Scientist: The target is rat peptidyl-prolyl cis-trans isomerase-like 3: SVTLHTDVGDIKIEVFCERTPKTCENFLALCASNYYNGCVFHRNIKGFMVQTGDPTGTGRGGSSIWGKKFEDEYSEYLKHNVRGVVSMANNGPNTNGSQFFITYGKQPHLDMKYTVFGKVIDGLETLDELEKLPVNEKTYRPLNDVHIKDITIHANPFAQ

The starting design is a 67-residue minibinder: GESPDEIIRRNEKLFSEMDEDNFKAYLILLEDEETGPGEWFAEEKGVTKEQFIAAVKEYLRRLRRRR

The two are predicted to dock like this:
Amino acid sequence: SVTLHTDVGDIKIEVFCERTPKTCENFLALCASNYYNGCVFHRNIKGFMVQTGDPTGTGRGGSSIWGKKFEDEYSEYLKHNVRGVVSMANNGPNTNGSQFFITYGKQPHLDMKYTVFGKVIDGLETLDELEKLPVNEKTYRPLNDVHIKDITIHANPFAQ
Amino acid sequence: GESPDEIIRRNEKLFSEMDEDNFKAYLILLEDEETGPGEWFAEEKGVTKEQFIAAVKEYLRRLRRRR
């Protein structure tokens, strides 16, 4: 698991390494390399999700730990079925990089389109704070930037 | 091409699991020209993005009438 230390509080995420091993390896390696330090939550849509993980802050950037896009890892057991699901953003099939999002509720239209790789296990109140932040009406970017300050890694089965 | 009603019928299983807020979120994704998956989602259904958006909007309209 990891804890995102954000400007509005902590979010603790359990990652599903057995069902999504490549996605989790990438995410944990990016956390370990401080890749996400300073990233903004660049897209925040009330009732839907909040997105982050782009070091450029534009929504168009980010790369995997391998420097290339990588394949989706879908599972019938991992769906966008509750608040606090953590899933990879992409630009179509097999285009995973570094960006990820956290759902504010059930989003079944995303199932088998985006790789679910984790869930929030602590810090749901931080999600509540994020969800109510004012955003630009067209871009959904928070009017005042909110950052991932740094990340604590509690366990990394891929570490050597 | 394929009408909104025909597209809705083919997608009834998914659409029946979604509430009004889910359809609003779906439209935000479908209509996002910069980073949105609309072309991808429509291509997988064998329709144009415009056709798929029309179907989603029609279903949302039906949901609102049933309330």

Where does it sit?

Colleague: Every structure and binding effect here is a computer prediction, not a measurement. The binder's first two helices lie against target Pro108 and His109, with helix 2 also covering Ile45 and Phe48. The following loop pairs with target Arg43 and Arg60, and helix 3 meets the target loops around Asn90 and Lys113.

Scientist: What does E44K in helix 3 do?

Colleague: It brings a large predicted loss. Binder Glu44 forms a salt bridge with target Lys113, whereas the mutant cannot be placed reliably. Exchanging attraction for like charges may be more than this starting interface can absorb.

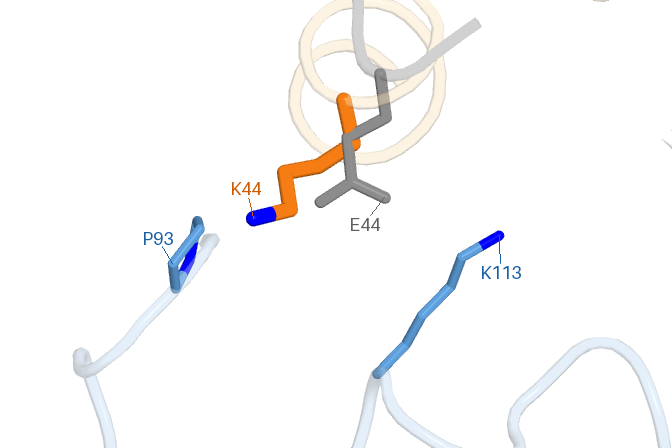
E44K near target Pro93 and Lys113, with the old side chain gray, the new one orange and target residues blue. Throughout, dashed lines are the polar contacts of just the one model drawn; a bond that most other predictions lack is treated as absent in the text.

Scientist: How does T35Q/F41H/E44Q compare with the start?

Colleague: It is a poorer predicted binder. Binder loop residue 35 stays peripheral. In helix 3, His41 keeps the packing and adds a hydrogen bond to target Tyr114, but Gln44 gives up the salt bridge, and binder Lys45 now lies near target Lys113. Worse charge pairing may contribute, though the edits cannot be separated.

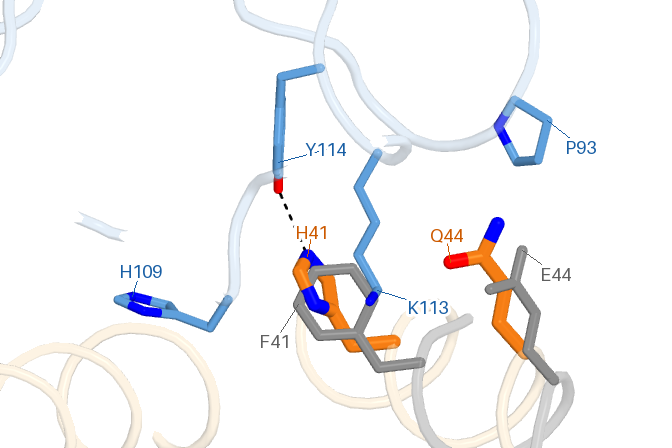
F41H and E44Q beside target Pro93, His109, Lys113 and Tyr114.

Scientist: And W40E, also in helix 3?

Colleague: That is predicted to impair binding severely. Binder Trp40 rests against target Asn90, Gly92, Pro93, Lys113 and Tyr114; with glutamate, no dependable bound arrangement emerges. The broad ring probably bridges these loops as a small, charged side chain cannot.

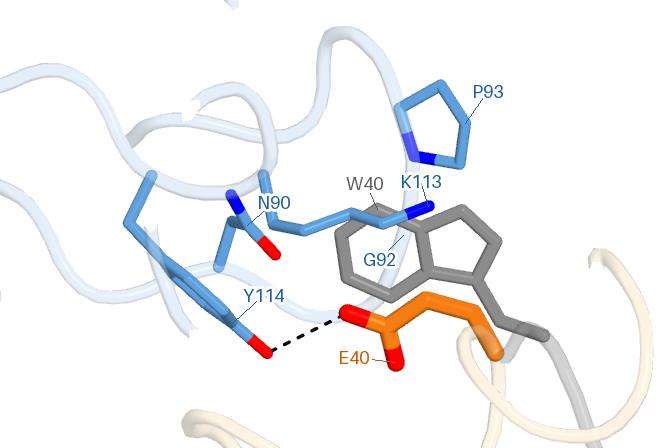
W40E among target Asn90, Gly92, Pro93, Lys113 and Tyr114.

Scientist: What about A25M in helix 2?

Colleague: The modelled interface deteriorates sharply. Both alanine and methionine touch target Phe48, so the contacts don't explain it. A long side chain may simply fit badly here.

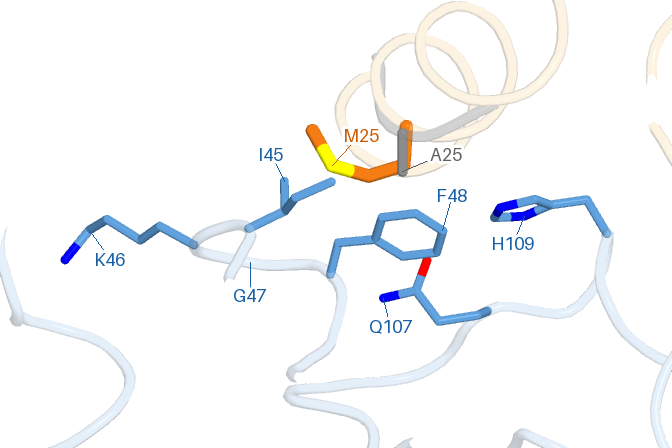
A25M near target Gly47, Phe48, Gln107 and His109.

Scientist: What happens with K24E/F41H/K45Q?

Colleague: It is a much poorer predicted binder. Binder positions 24 and 45, in helices 2 and 3, have no lasting target contact before or after. His41 keeps phenylalanine's contact with target Lys113 but loses Tyr114. Either reduced packing or the more negative charge could be responsible.

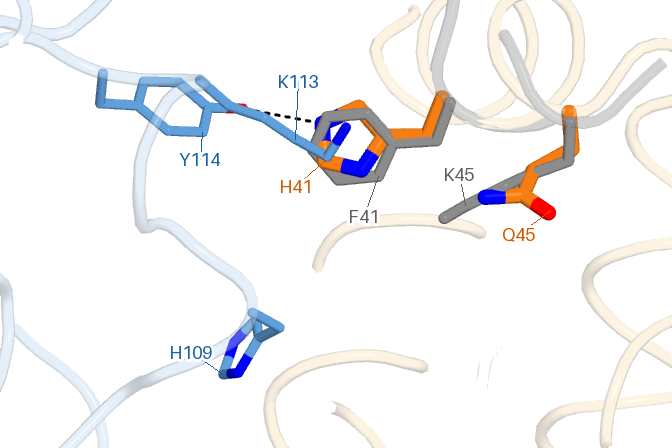
F41H and K45Q with target His109, Lys113 and Tyr114.

Scientist: And L14V/L29T/T35W, in helix 1, helix 2 and the loop after it?

Colleague: The combination is predicted to destabilize the complex greatly. Binder Trp35 packs against target Arg60, Asn90 and Asn91, a region threonine only grazes. However, binder Val14 loses target Pro108, binder Glu17 loses its hydrogen bond with target Lys106, and binder Thr29 offers target Phe48 a smaller, more polar partner. The new loop contacts apparently cannot compensate.

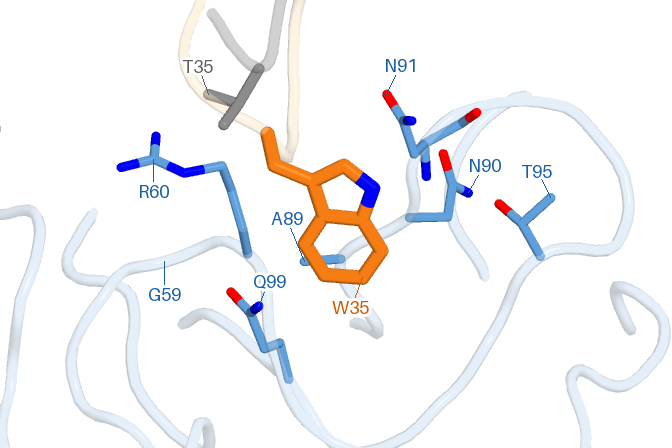
T35W near target Gly59, Arg60, Asn90 and Asn91.

Scientist: What does A25N do?

Colleague: It is predicted to improve binding, and replaces the start as the incumbent. Binder Asn25 still touches target Phe48 and adds hydrogen bonds to the target's Gly47 backbone and Gln107. A short amide seems well matched to the polar groups beside that ring.

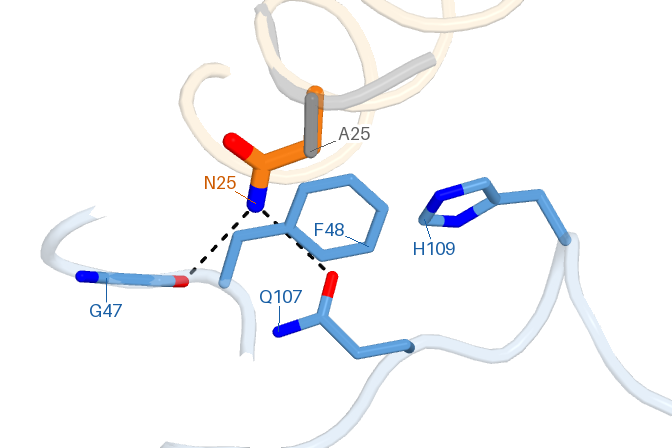
A25N with target Gly47, Phe48, Gln107 and His109.

Scientist: On that background, how does G36P/P37N/E43K in helix 3 fare?

Colleague: The modelled interface improves, and all three edits join the incumbent. Previously, binder Gly36 has no stable contact and Pro37 just brushes target Tyr114. Now both positions rest on target Asn91, and binder Asn37 hydrogen-bonds to the target's Asn90 and Gly92 backbones and its Asn90 and Tyr114 side chains. Binder residue 43 stays out of contact. The network plausibly outweighs losing the salt bridge to target Arg60 and binder Trp40's packing against target Tyr114, although no edit is isolated.

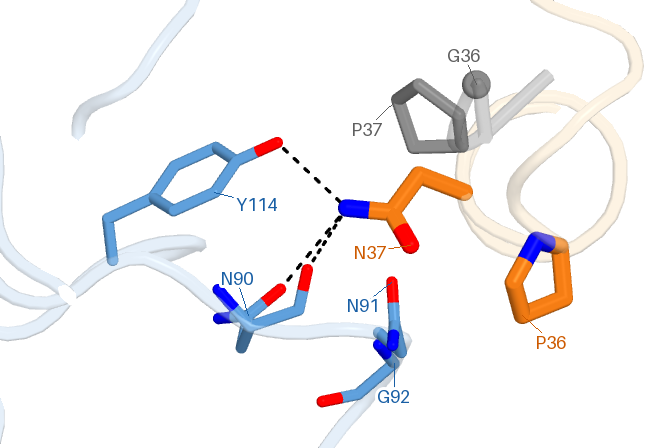
P37N and G36P beside target Asn90, Asn91, Gly92 and Tyr114.

Scientist: From there, what about N22Q/N25A/N37R?

Colleague: The predicted loss is large, with no trustworthy placement on the target. The mutant replaces binder Asn25 and Asn37 along with helix 2's Asn22, which hydrogen-bonds to the backbone of target Lys106. Such bonds depend on reach and direction, so disturbing all three positions is probably too much.

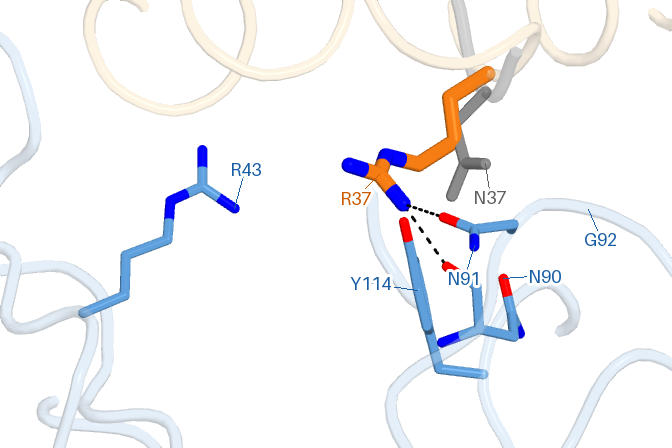
N37R near target Arg43, Asn90, Asn91, Gly92 and Tyr114.

Scientist: And L14F/E17W/L29M?

Colleague: It is a far poorer predicted binder than the incumbent. Binder Met29 extends beyond target Phe48 to Leu110 and Tyr114. In helix 1, though, Phe14 loses target Pro108, while Trp17 only skims it and lacks the backbone hydrogen bond with target Lys106. The bulky rings may unseat that helix.

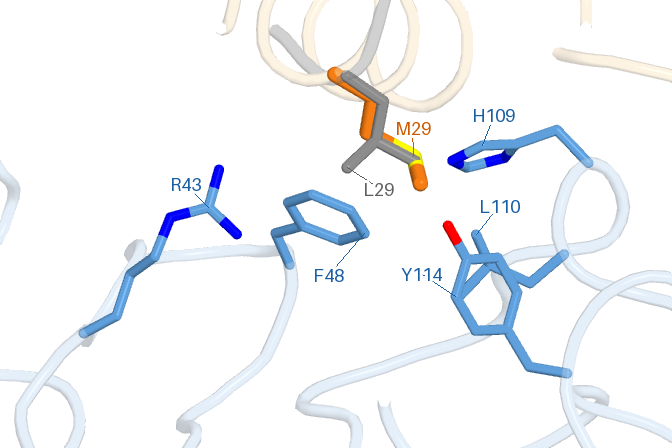
L29M among target Phe48, His109, Leu110 and Tyr114.

Scientist: What comes of E17L/L29A/F41Y?

Colleague: The modelled interface deteriorates badly. Binder Leu17 retains glutamate's contacts, and Tyr41 adds a hydrogen bond to target Tyr114, but binder Ala29 no longer reaches target Phe48. That missing hydrophobic contact is a likely cause, though not an isolated one.

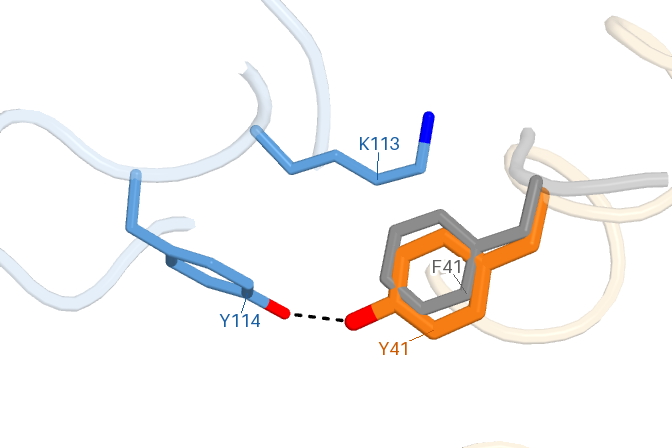
F41Y beside target Lys113 and Tyr114.

Scientist: How about M18F, in the loop after helix 1?

Colleague: It is predicted to destabilize the complex. Phenylalanine covers target Pro108 and His109 as methionine does, but binder Leu14 loses Pro108 and binder Glu17 loses its hydrogen bond with target Lys106. The rigid ring may displace neighbours that a flexible chain accommodates.

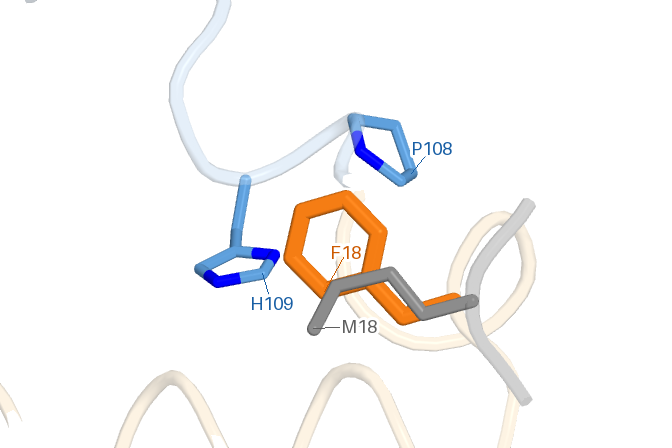
M18F next to target Pro108 and His109.

Scientist: What is the result for L14I/L29G/E44L?

Colleague: A heavy predicted loss, and the binder's position becomes uncertain. Binder Gly29 has no side chain for target Phe48 and may weaken helix 2, binder Leu44 cannot form a salt bridge with target Lys113, and binder Ile14 changes the shape offered to target Pro108. Any of these could contribute.

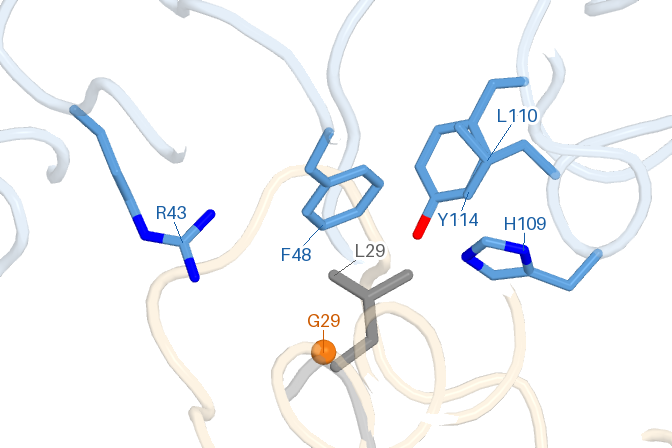
L29G near target Arg43, Phe48, His109 and Leu110.

Scientist: And N25Q alone?

Colleague: That edit is predicted to impair binding. Binder Gln25 keeps the contacts with the target's Gly47 backbone and Phe48 but loses the hydrogen bond to Gln107. A new salt bridge between binder Asp19 and target Lys106 doesn't rescue it. Together with methionine, this suggests that length matters here.

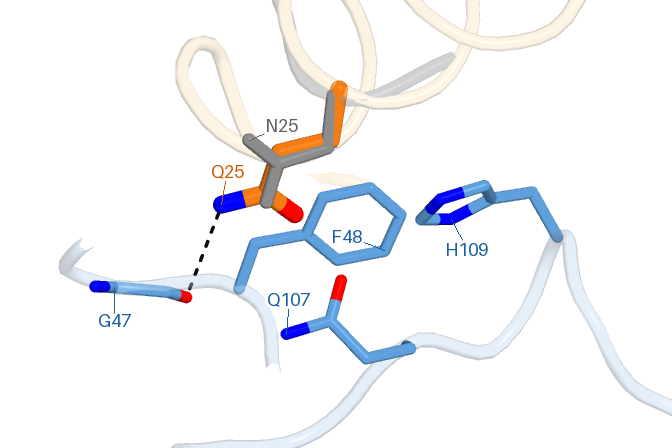
N25Q with target Gly47, Phe48, Gln107 and His109.

Scientist: How does L29I/E34D/E44K do?

Colleague: Predicted binding is essentially unchanged, so the incumbent stays. Binder Ile29 still meets target Phe48, and binder loop residue 34 remains marginal. Binder Lys44 lies against target Lys113 without the salt bridge. Since E44K alone is so costly at the start, the added hydrogen bonds may make that bridge dispensable, or the accompanying edits may compensate.

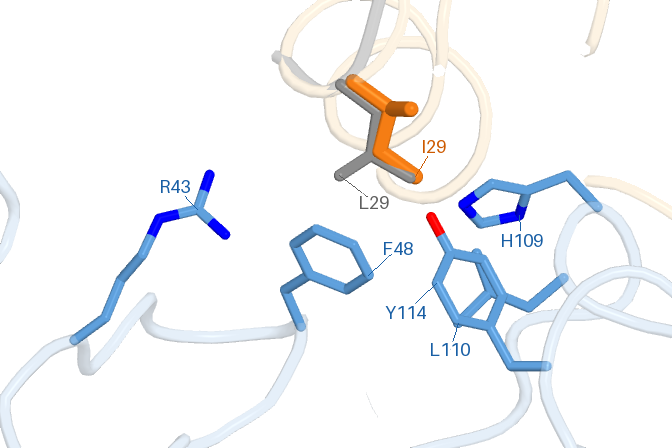
L29I among target Arg43, Phe48, Leu110 and Tyr114.

Scientist: What about D19N/P36I/N37F?

Colleague: It is predicted to destabilize the complex substantially. Binder loop residue 19 loses a faint contact with target Lys106, while binder Ile36 touches target Gly92 as well as Asn91. Binder Phe37 lies on target Asn90 and Asn91 but makes none of asparagine's hydrogen bonds, which seems the likeliest explanation.

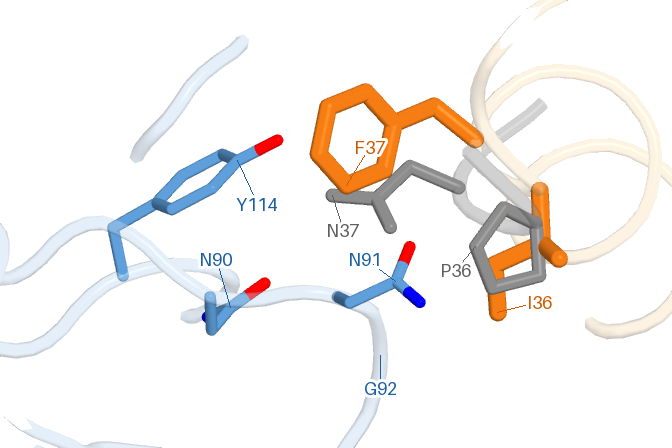
N37F and P36I beside target Asn90, Asn91, Gly92 and Tyr114.

Scientist: Which design is best overall?

Colleague: The incumbent carrying A25N/G36P/P37N/E43K, a far better predicted binder than the start, with a confidently modelled interface: GESPDEIIRRNEKLFSEMDEDNFKNYLILLEDEETPNGEWFAKEKGVTKEQFIAAVKEYLRRLRRRR

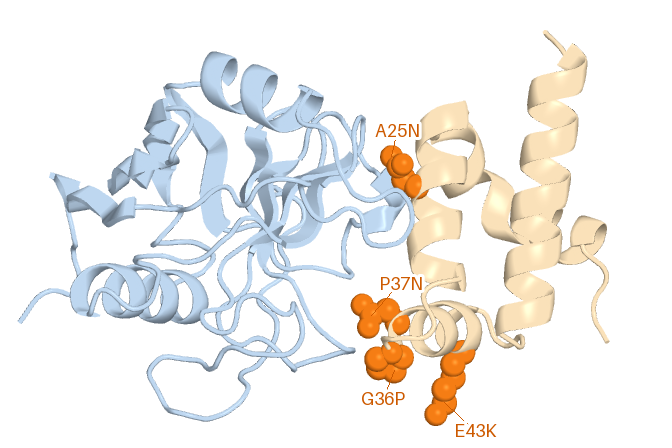
The whole final complex, with the target pale blue, the binder pale orange and side chains that differ from the start as orange spheres.

Scientist: So what does this target want from a binder?

Colleague: The predictions favor short amides that reach the target's backbone: binder Asn25 at target Gly47 and, on evidence from combined edits, binder Asn37, following Pro36, at the target's Asn90 loop. They favor a broad aromatic at binder position 40, leucine or possibly isoleucine at 29 against target Phe48, and flexible methionine at 18 against target Pro108 and His109. Binder Leu14, Glu17, Asn22 and Phe41 look worth keeping, though none is changed alone. Binder Glu44 suits target Lys113, but its importance depends on context.

They disfavor longer side chains at binder position 25, an acid at 40 and a ring at 18. Less certainly, they disfavor rings at 14 and 17, small residues at 29, and bulky replacements at 37 that sacrifice its hydrogen bonds.